# Tuning a minibinder against ATP synthase subunit delta

An isoleucine on a helix near the target's C-terminus sat at the heart of this site, surrounded by leucine and isoleucine side chains from an 88-residue helical minibinder. The target was ATP synthase subunit delta from Bacillota. Nobody measured binding here; every structure and outcome was a computed prediction.

Target sequence: MTGVADNYAKVLMDMNIAPEKVDDMRALLTNEMVYEALANPFVSRPNKHSVIEKLFPEAVWNFVKVMSDNGDIVLAEDMFQTYDQLALDAKNVARATFTYVTKPDDAQVEKLKKLICRQYGKDGVELTLQEDPSLVGGFILAVGDSVLDKSIRTAILKMQRHFAVR

Starting binder: MKEKFTDEEIEELVEEFYEELSEDSEYIEIFLFDKGIDYEPIKKLINELLGDSDDITDEEREEMFEMLVKIKLKFILYNQDKLDELLE

The predicted pose of the binder on its target:
Amino acid sequence: MTGVADNYAKVLMDMNIAPEKVDDMRALLTNEMVYEALANPFVSRPNKHSVIEKLFPEAVWNFVKVMSDNGDIVLAEDMFQTYDQLALDAKNVARATFTYVTKPDDAQVEKLKKLICRQYGKDGVELTLQEDPSLVGGFILAVGDSVLDKSIRTAILKMQRHFAVR
Amino acid sequence: MKEKFTDEEIEELVEEFYEELSEDSEYIEIFLFDKGIDYEPIKKLINELLGDSDDITDEEREEMFEMLVKIKLKFILYNQDKLDELLE
């Protein structure tokens, strides 16, 4: 599953298409009527190609036709997730999620971004903030595949499991 | 499993948490402003620690609740102490 979508994303990245044209393609492939027209095996290839040429930027015509002809329109969402990650990697930008109990103020957010850049060798951060009171206190920081869990809930659960194992 | 955490074990929990956090150095400053106690997440955590509610007496729930509140208060007090050190 991920291999085919990943390959499409790598090809799309290598085509060096202007970001706004890729955004237009994304918007069209999330439109229900367009998606159904291109994903439906009972729509003829010439009709699918006509829809593509009427609606999509010329820069992506061949790419979308290949996805449609191979029945891979269903993979578009997974492909765009990989494409977006490849674009961030090329810009040396981390993608991070910070989960908290007490919302950080703007100064703390800026400090957090600097810490992430320093620790992970990145030039910038795309940071998502999430509130989760179930942590009891502290935070969870996810950066790419790395997770730093400094929640009070986890500290308590780890101590409780230590006693249960004895 | 129904063992209570001793005061010494609670203190060790708090100290180890901050030692581990301070090895990641500047993240500790973000944690130091964690204030106040929200009792609802603590009540939910009791179920994770003690299992299904049908097997837990009201007395056991109250004892666990008081212990978890004490743990959170220890973290709040430790945050204040660490903040005072940074302002030296």

That isoleucine was target Ile156. All edits were made in the binder, and each trial was compared with the parent, meaning the best design up to that point.

## Trial 1: Met1Phe and Leu45Tyr

With Met1Phe and Leu45Tyr, predicted binding went down sharply. In the parent, Met1 lay against target Gln160, while Leu45 in helix 3 rested on target Arg153 and Ile156. The variant could not be placed reliably on the target. Tyrosine may have been too bulky at position 45, but neither edit was tested alone.

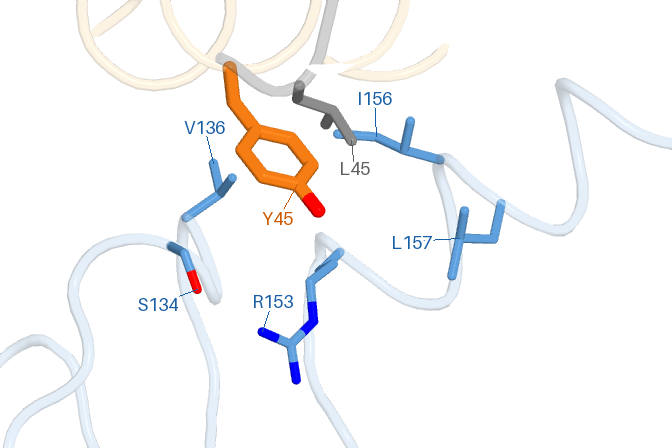
Leu45Tyr, with the old side chain in gray, the new one in orange, and target residues including Val136, Arg153 and Ile156 in blue. Here and below, any dashes link polar atoms that lie close in one sampled model; the text counts only contacts that most of the models share.

## Trial 2: Asp24Asn and Phe33Trp

When Asp24Asn and Phe33Trp were introduced, modelled binding weakened greatly. Loop residue Asp24 had only grazed target Leu148, and Phe33 in helix 2 had just reached target Thr102 and Gln108. No trustworthy complex emerged, and such light original contacts did not explain so large a loss.

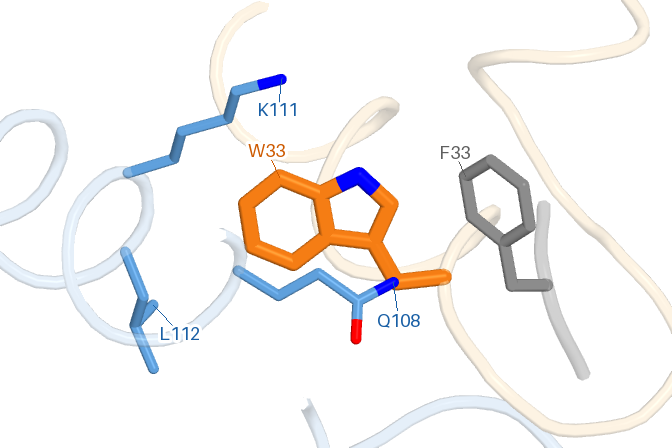
Phe33Trp beside target Gln108, Lys111 and Leu112.

## Trial 3: Leu13Phe and Glu48Tyr

Predicted affinity for the Leu13Phe, Glu48Tyr variant went down. Leu13 in helix 1 had nestled against target Ala155, Ile156 and Met159, whereas Glu48 in helix 3 had skimmed target Arg153 and Leu157. A rigid ring at position 13 may have crowded the target helix, though the variant's placement was too uncertain to tell.

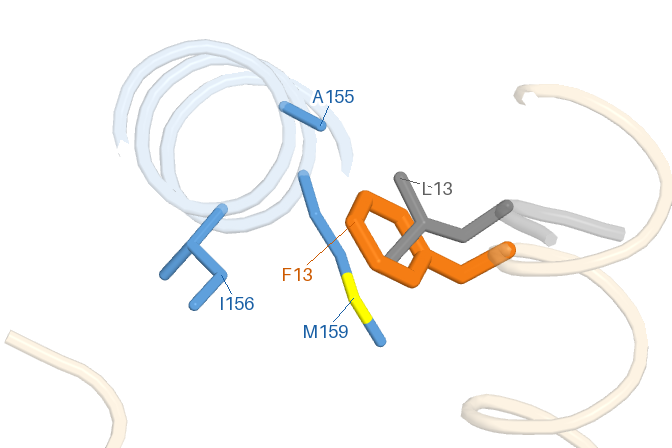
Leu13Phe with target Ala155, Ile156 and Met159.

## Trial 4: Phe17Tyr and Leu49Met

Computed binding after Phe17Tyr and Leu49Met deteriorated badly. Phe17 in helix 1 had leaned on target Lys150. Leu49 in helix 3 had covered target Ile156, Leu157 and Gln160, with a backbone hydrogen bond to that glutamine. An added hydroxyl and a more flexible hydrophobic chain are modest changes, yet together they left no dependable binding geometry to interpret.

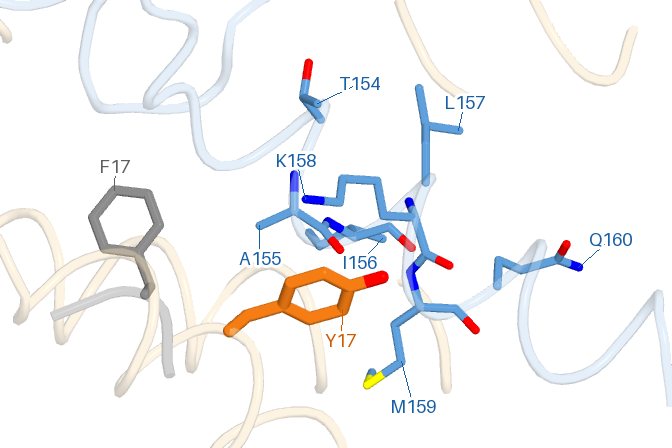
Phe17Tyr, with the variant laid onto the earlier design's pose, alongside target Thr154 through Gln160.

## Trial 5: Phe33Trp and Asn79Ala

All told, the Phe33Trp, Asn79Ala variant was predicted to bind far more strongly. Where phenylalanine had hardly reached the target, the larger indole of Trp33 settled against target Phe98, Pro104 and Gln108. Position 79 in helix 4 made no lasting contact before or after. Nearby, binder Ile30 picked up target Phe139, and binder Asp24 replaced Tyr27 as a hydrogen-bond partner of target Gln119.

The indole's broader surface was a plausible contributor. However, the same tryptophan had fared very poorly alongside Asp24Asn, so the accompanying edit mattered: Asn24 may have hurt, Ala79 may have helped indirectly, or both. Trp33 and Ala79 were carried forward.

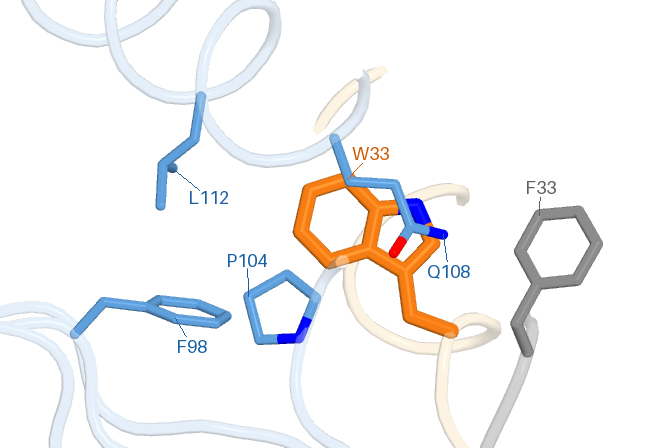
Phe33Trp among target Phe98, Pro104, Gln108 and Leu112.

## Trial 6: Ile30Val and Leu45Phe

The binder was modified through Ile30Val and Leu45Phe, and its predicted affinity fell. Val30 in helix 2 kept isoleucine's partners, target Phe98 and Phe139, with one carbon fewer. Position 45 moved from target Ile156 and Leu157 to target Val136, Arg153 and Ile156, while binder Glu48 lost its salt bridge to that arginine. As in trial 1, an aromatic at 45 was suspect, but thinner packing at 30 could also have contributed.

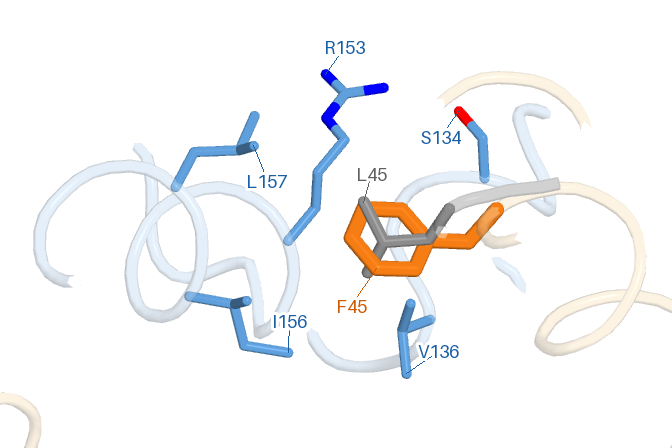
Leu45Phe near target Val136, Arg153, Ile156 and Leu157.

## Trial 7: Gly36Thr and Phe75Met

With Gly36Thr and Phe75Met, predicted binding went up. Loop residue Gly36 had no regular partner, and threonine there brushed target Val101 and Thr102. In helix 4, Met75 met target Ile152 just as phenylalanine had. Binder Phe17 also gained a backbone hydrogen bond to target Lys150.

Threonine may have stiffened the loop, or flexible methionine may have fitted better around the branched isoleucine. The effects could not be separated, and both edits joined the parent.

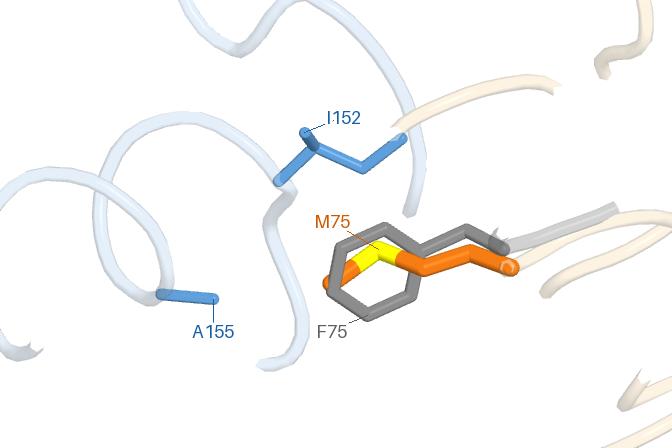
Phe75Met next to target Ile152 and Ala155.

## Trial 8: Glu20Tyr and Leu49Asn

Once Glu20Tyr and Leu49Asn were introduced, modelled binding weakened. In helix 1, Glu20's salt bridge to target Lys150 gave way to tyrosine packing and hydrogen bonds with target Asp149 and Lys150. Asn49 lost leucine's hold on target Ile156 and Gln160, including the backbone hydrogen bond, and only grazed target Leu157. Tyrosine's new contacts apparently did not repay the lost charge pair, the lost hydrophobic cover, or both.

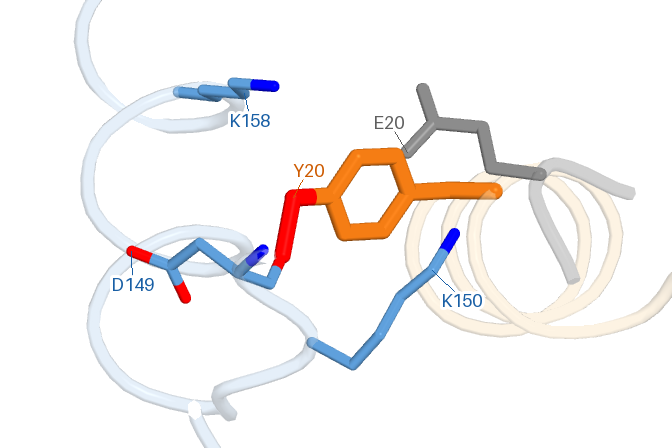
Glu20Tyr with target Asp149, Lys150 and Lys158.

## Trial 9: Glu29Asp and Leu49Asn

Predicted affinity for the Glu29Asp, Leu49Asn variant dropped. The shorter acid at position 29 in helix 2 still formed a salt bridge with target Lys111. Asn49 again let go of target Ile156 and Gln160, this time finding no stable partner. Its presence in both weaker variants suggested that a small polar amide suited this partly hydrophobic patch poorly.

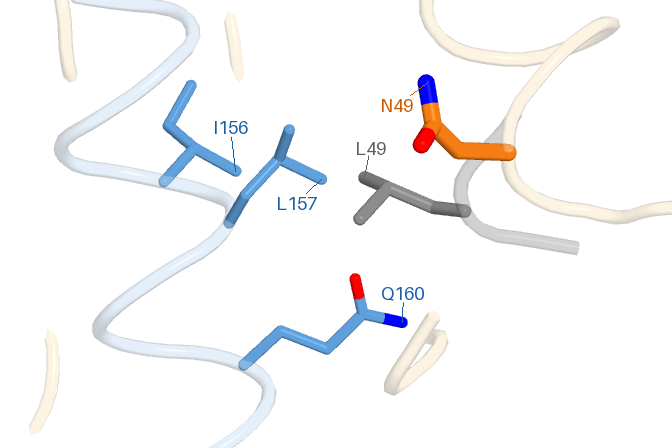
Leu49Asn opposite target Ile156, Leu157 and Gln160.

## Trial 10: Leu49Lys

Computed binding after Leu49Lys deteriorated. Lysine gave up the contacts with target Ile156 and Gln160 and merely skimmed target Leu157, while neighbouring binder Leu45 also came off target Ile156. This lone edit showed that position 49 itself mattered. A flexible chain with a charged tip probably could not replace leucine's compact nonpolar surface.

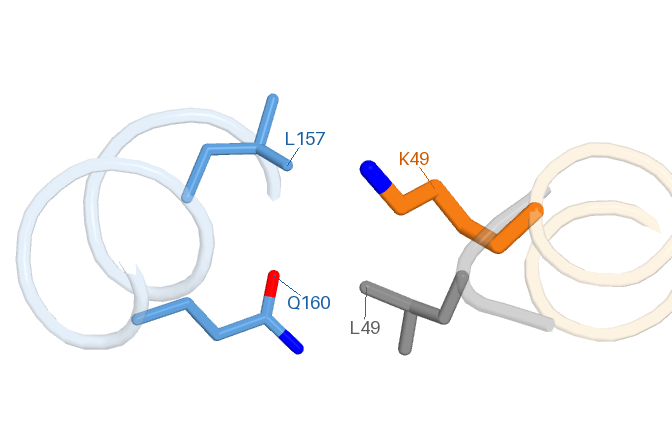
Leu49Lys, with the old binder laid onto the new pose, near target Leu157 and Gln160.

## Trial 11: Leu49Ile and Glu60Asp

Overall, the Leu49Ile, Glu60Asp variant was expected to bind about as well as the parent. Ile49 lost the backbone hydrogen bond but stayed against target Gln160 and exchanged target Ile156 for Leu157. Position 60 in helix 4 had no persistent contact with either acid. A hydrophobic side chain of leucine's size therefore seemed acceptable at 49, though neither edit was kept.

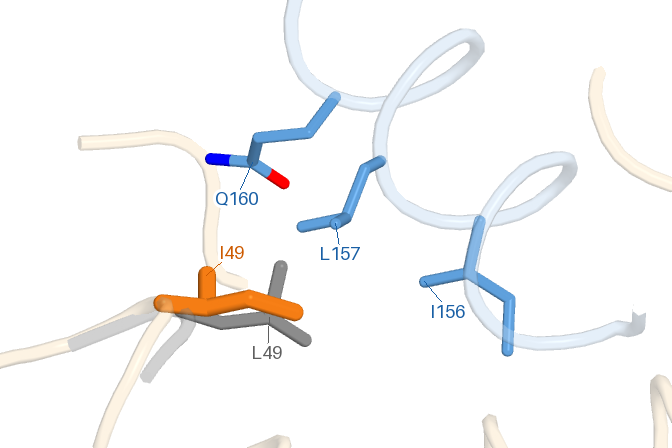
Leu49Ile beside target Ile156, Leu157 and Gln160.

## Trial 12: Phe31Asp and Leu68Val

The binder received Phe31Asp and Leu68Val, and its modelled affinity fell. Phe31 in helix 2 had lain over target Gly138 and Ile152, whereas aspartate touched target Phe139 instead. Val68 in helix 4 retained leucine's contact with target Ile156. A glycine leaves room for a ring to lie close, so putting a short carboxylate on this nonpolar surface was the likelier cause, although it was not isolated.

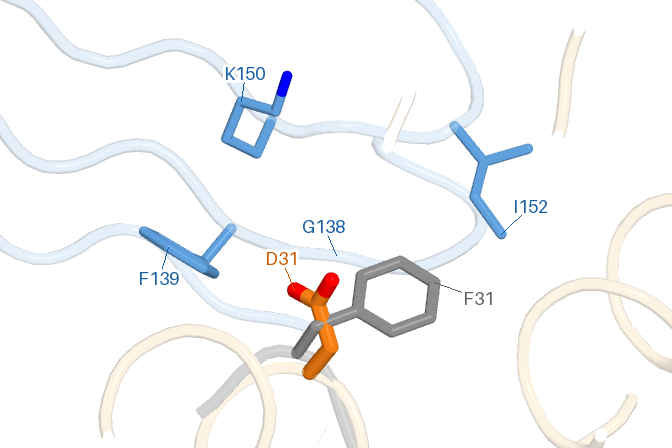
Phe31Asp with target Gly138, Phe139, Lys150 and Ile152.

## Trial 13: Leu13Ile

With Leu13Ile, predicted binding went up. Leucine had contacted target Ala155, Ile156 and Met159, while isoleucine engaged Met159 and Phe163, farther along the same target helix. Its neighbours adjusted too: binder Phe5 moved from target Met159 to Ile156, and binder Glu12 gained target Met159. Binder Glu20 traded its salt bridge with target Lys150 for a backbone hydrogen bond.

The two isomers differ in where they branch, so the gain probably came from shape, with helix 1 seating a little differently. Ile13 was carried forward.

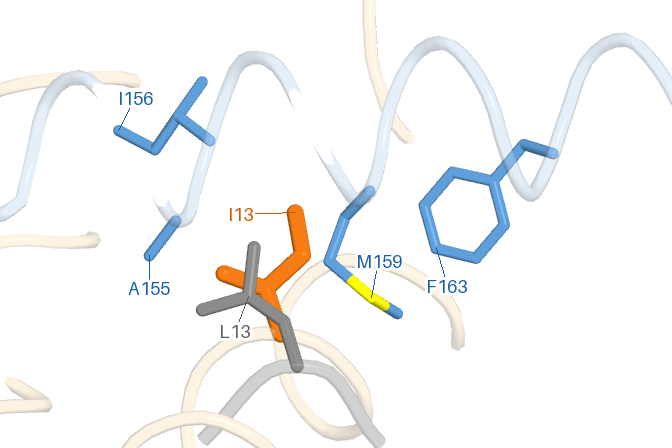
Leu13Ile alongside target Ala155, Ile156, Met159 and Phe163.

## Trial 14: Glu20Asp and Leu49Val

When Glu20Asp and Leu49Val were introduced, computed binding weakened. In this parent, Glu20 had a salt bridge to target Lys158 and a backbone hydrogen bond to target Lys150; Asp20 instead paired its charge with target Lys150. Val49 still touched target Gln160 but lost the backbone hydrogen bond and the contacts with target Ile156 and Leu157. Valine, though hydrophobic, may have been too short to span the patch.

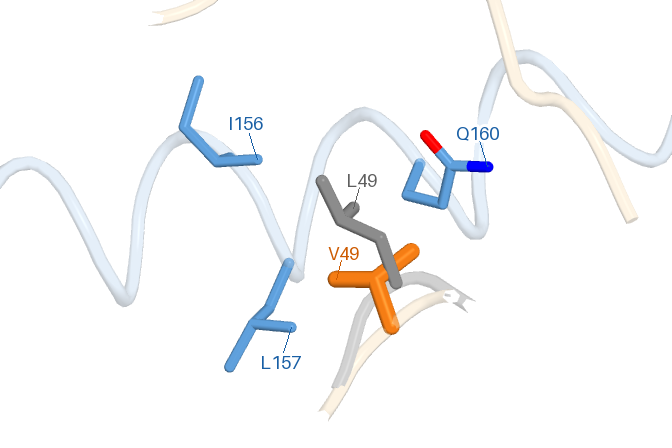
Leu49Val near target Ile156, Leu157 and Gln160.

## Trial 15: Phe17Asp and Asp24Glu

Predicted affinity for the Phe17Asp, Asp24Glu variant went down steeply. Phe17 had rested against target Lys150 and Ala155, and aspartate replaced that packing with a salt bridge to target Lys158. Asp24 had held target Arg118 by a salt bridge and target Gln119 by a hydrogen bond, while the longer glutamate made only glancing contact with the glutamine. Either loss could have outweighed the new charge pair.

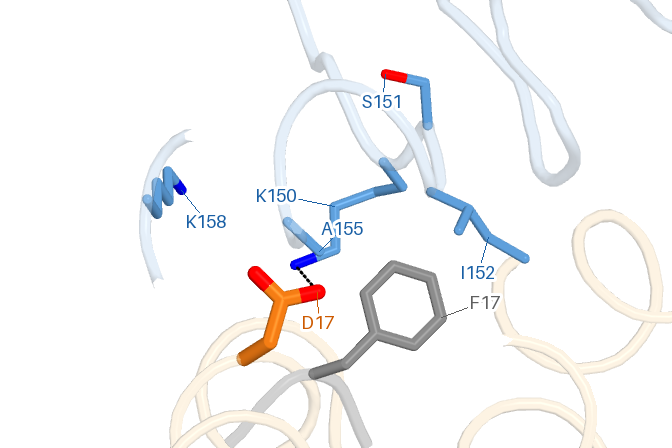
Phe17Asp among target Lys150, Ile152, Ala155 and Lys158.

## Trial 16: Pro41Arg

Modelled binding after Pro41Arg deteriorated severely. Pro41 in helix 3 had fitted against target Pro133 and Val136, and arginine kept only the former. Helix 1 was affected as well, with binder Phe5 leaving target Ile156 and binder Glu12 losing target Met159 and Arg166. A long, charged side chain probably fitted this close nonpolar contact poorly, and proline's backbone rigidity may also have been missed.

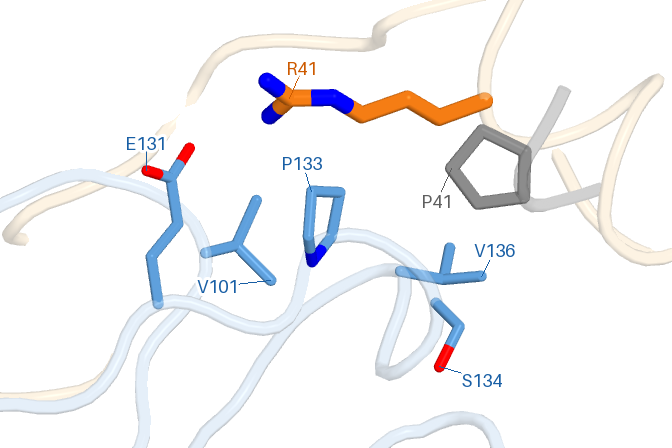
Pro41Arg with target Val101, Glu131, Pro133, Ser134 and Val136.

## Trial 17: Glu20Asp and Tyr78Lys

All told, the Glu20Asp, Tyr78Lys variant was predicted to bind much like the parent. The salt bridge from position 20 again switched from target Lys158 to Lys150, and position 78 in helix 4 had no consistent partner in either form. Either acid thus seemed workable at 20, which pointed to Val49 as the likelier problem in trial 14. The parent stayed unchanged.

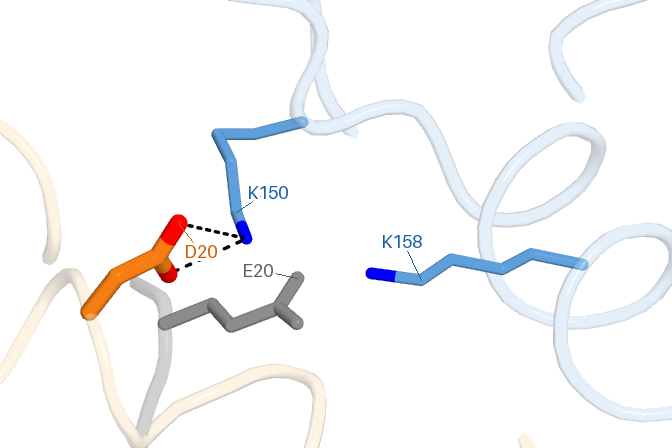
Glu20Asp beside target Lys150 and Lys158.

## Trial 18: Glu3Lys

The binder was modified through Glu3Lys, and its predicted affinity held roughly steady. Neither side chain in this N-terminal loop position made sustained contact with the target, which probably explained why reversing the charge mattered so little. The edit was not kept.

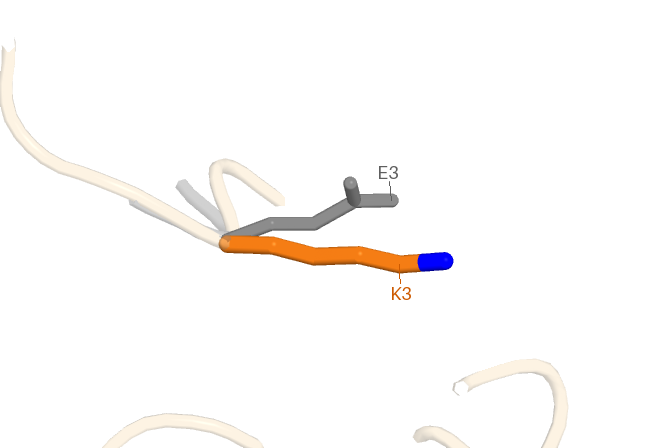
Glu3Lys, with no target residue close enough to be drawn.

## The best design and what the target wanted

The best design came from trial 13 and carried Leu13Ile, Phe33Trp, Gly36Thr, Phe75Met and Asn79Ala. It was predicted to bind far better than the starting binder, with a confidently modelled interface.

Final binder: MKEKFTDEEIEEIVEEFYEELSEDSEYIEIFLWDKTIDYEPIKKLINELLGDSDDITDEEREEMFEMLVKIKLKMILYAQDKLDELLE

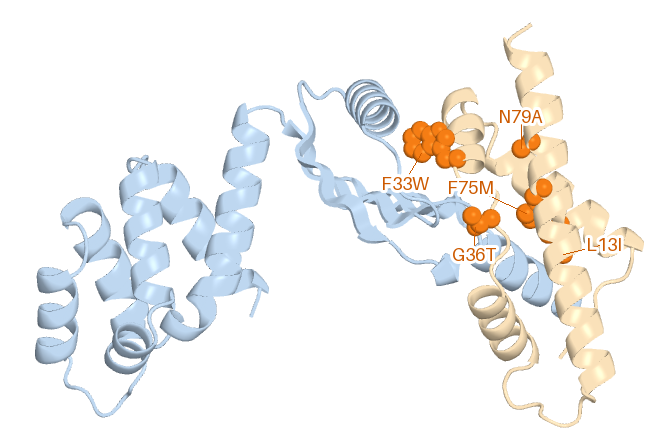
The whole final complex, with the target in pale blue, the binder in pale orange, and side chains that differ from the start as orange spheres.

The predictions favored closely fitted hydrophobic cover along the target helix from Ile152 to Phe163. Binder Phe5, Leu45, Leu49, Leu68 and Ile71 surrounded target Ile156, with binder Ile13 and Met75 covering the helix on either side. Position 13 did best with isoleucine, and position 49 with leucine or isoleucine.

Around that core, the favored designs had aromatics at binder positions 17, 31 and 33, including tryptophan facing target Phe98 and Pro104, and kept Pro41 against target Pro133 and Val136. At the rim, they placed an acid at position 20 near target Lys150 and Lys158, and Asp24 by target Arg118.

The predictions argued most directly against arginine at binder position 41 and lysine at 49. Paired edits also cautioned, less conclusively, against asparagine or valine at 49, aromatics at 13 or 45, aspartate in place of Phe17 or Phe31, and replacing Asp24.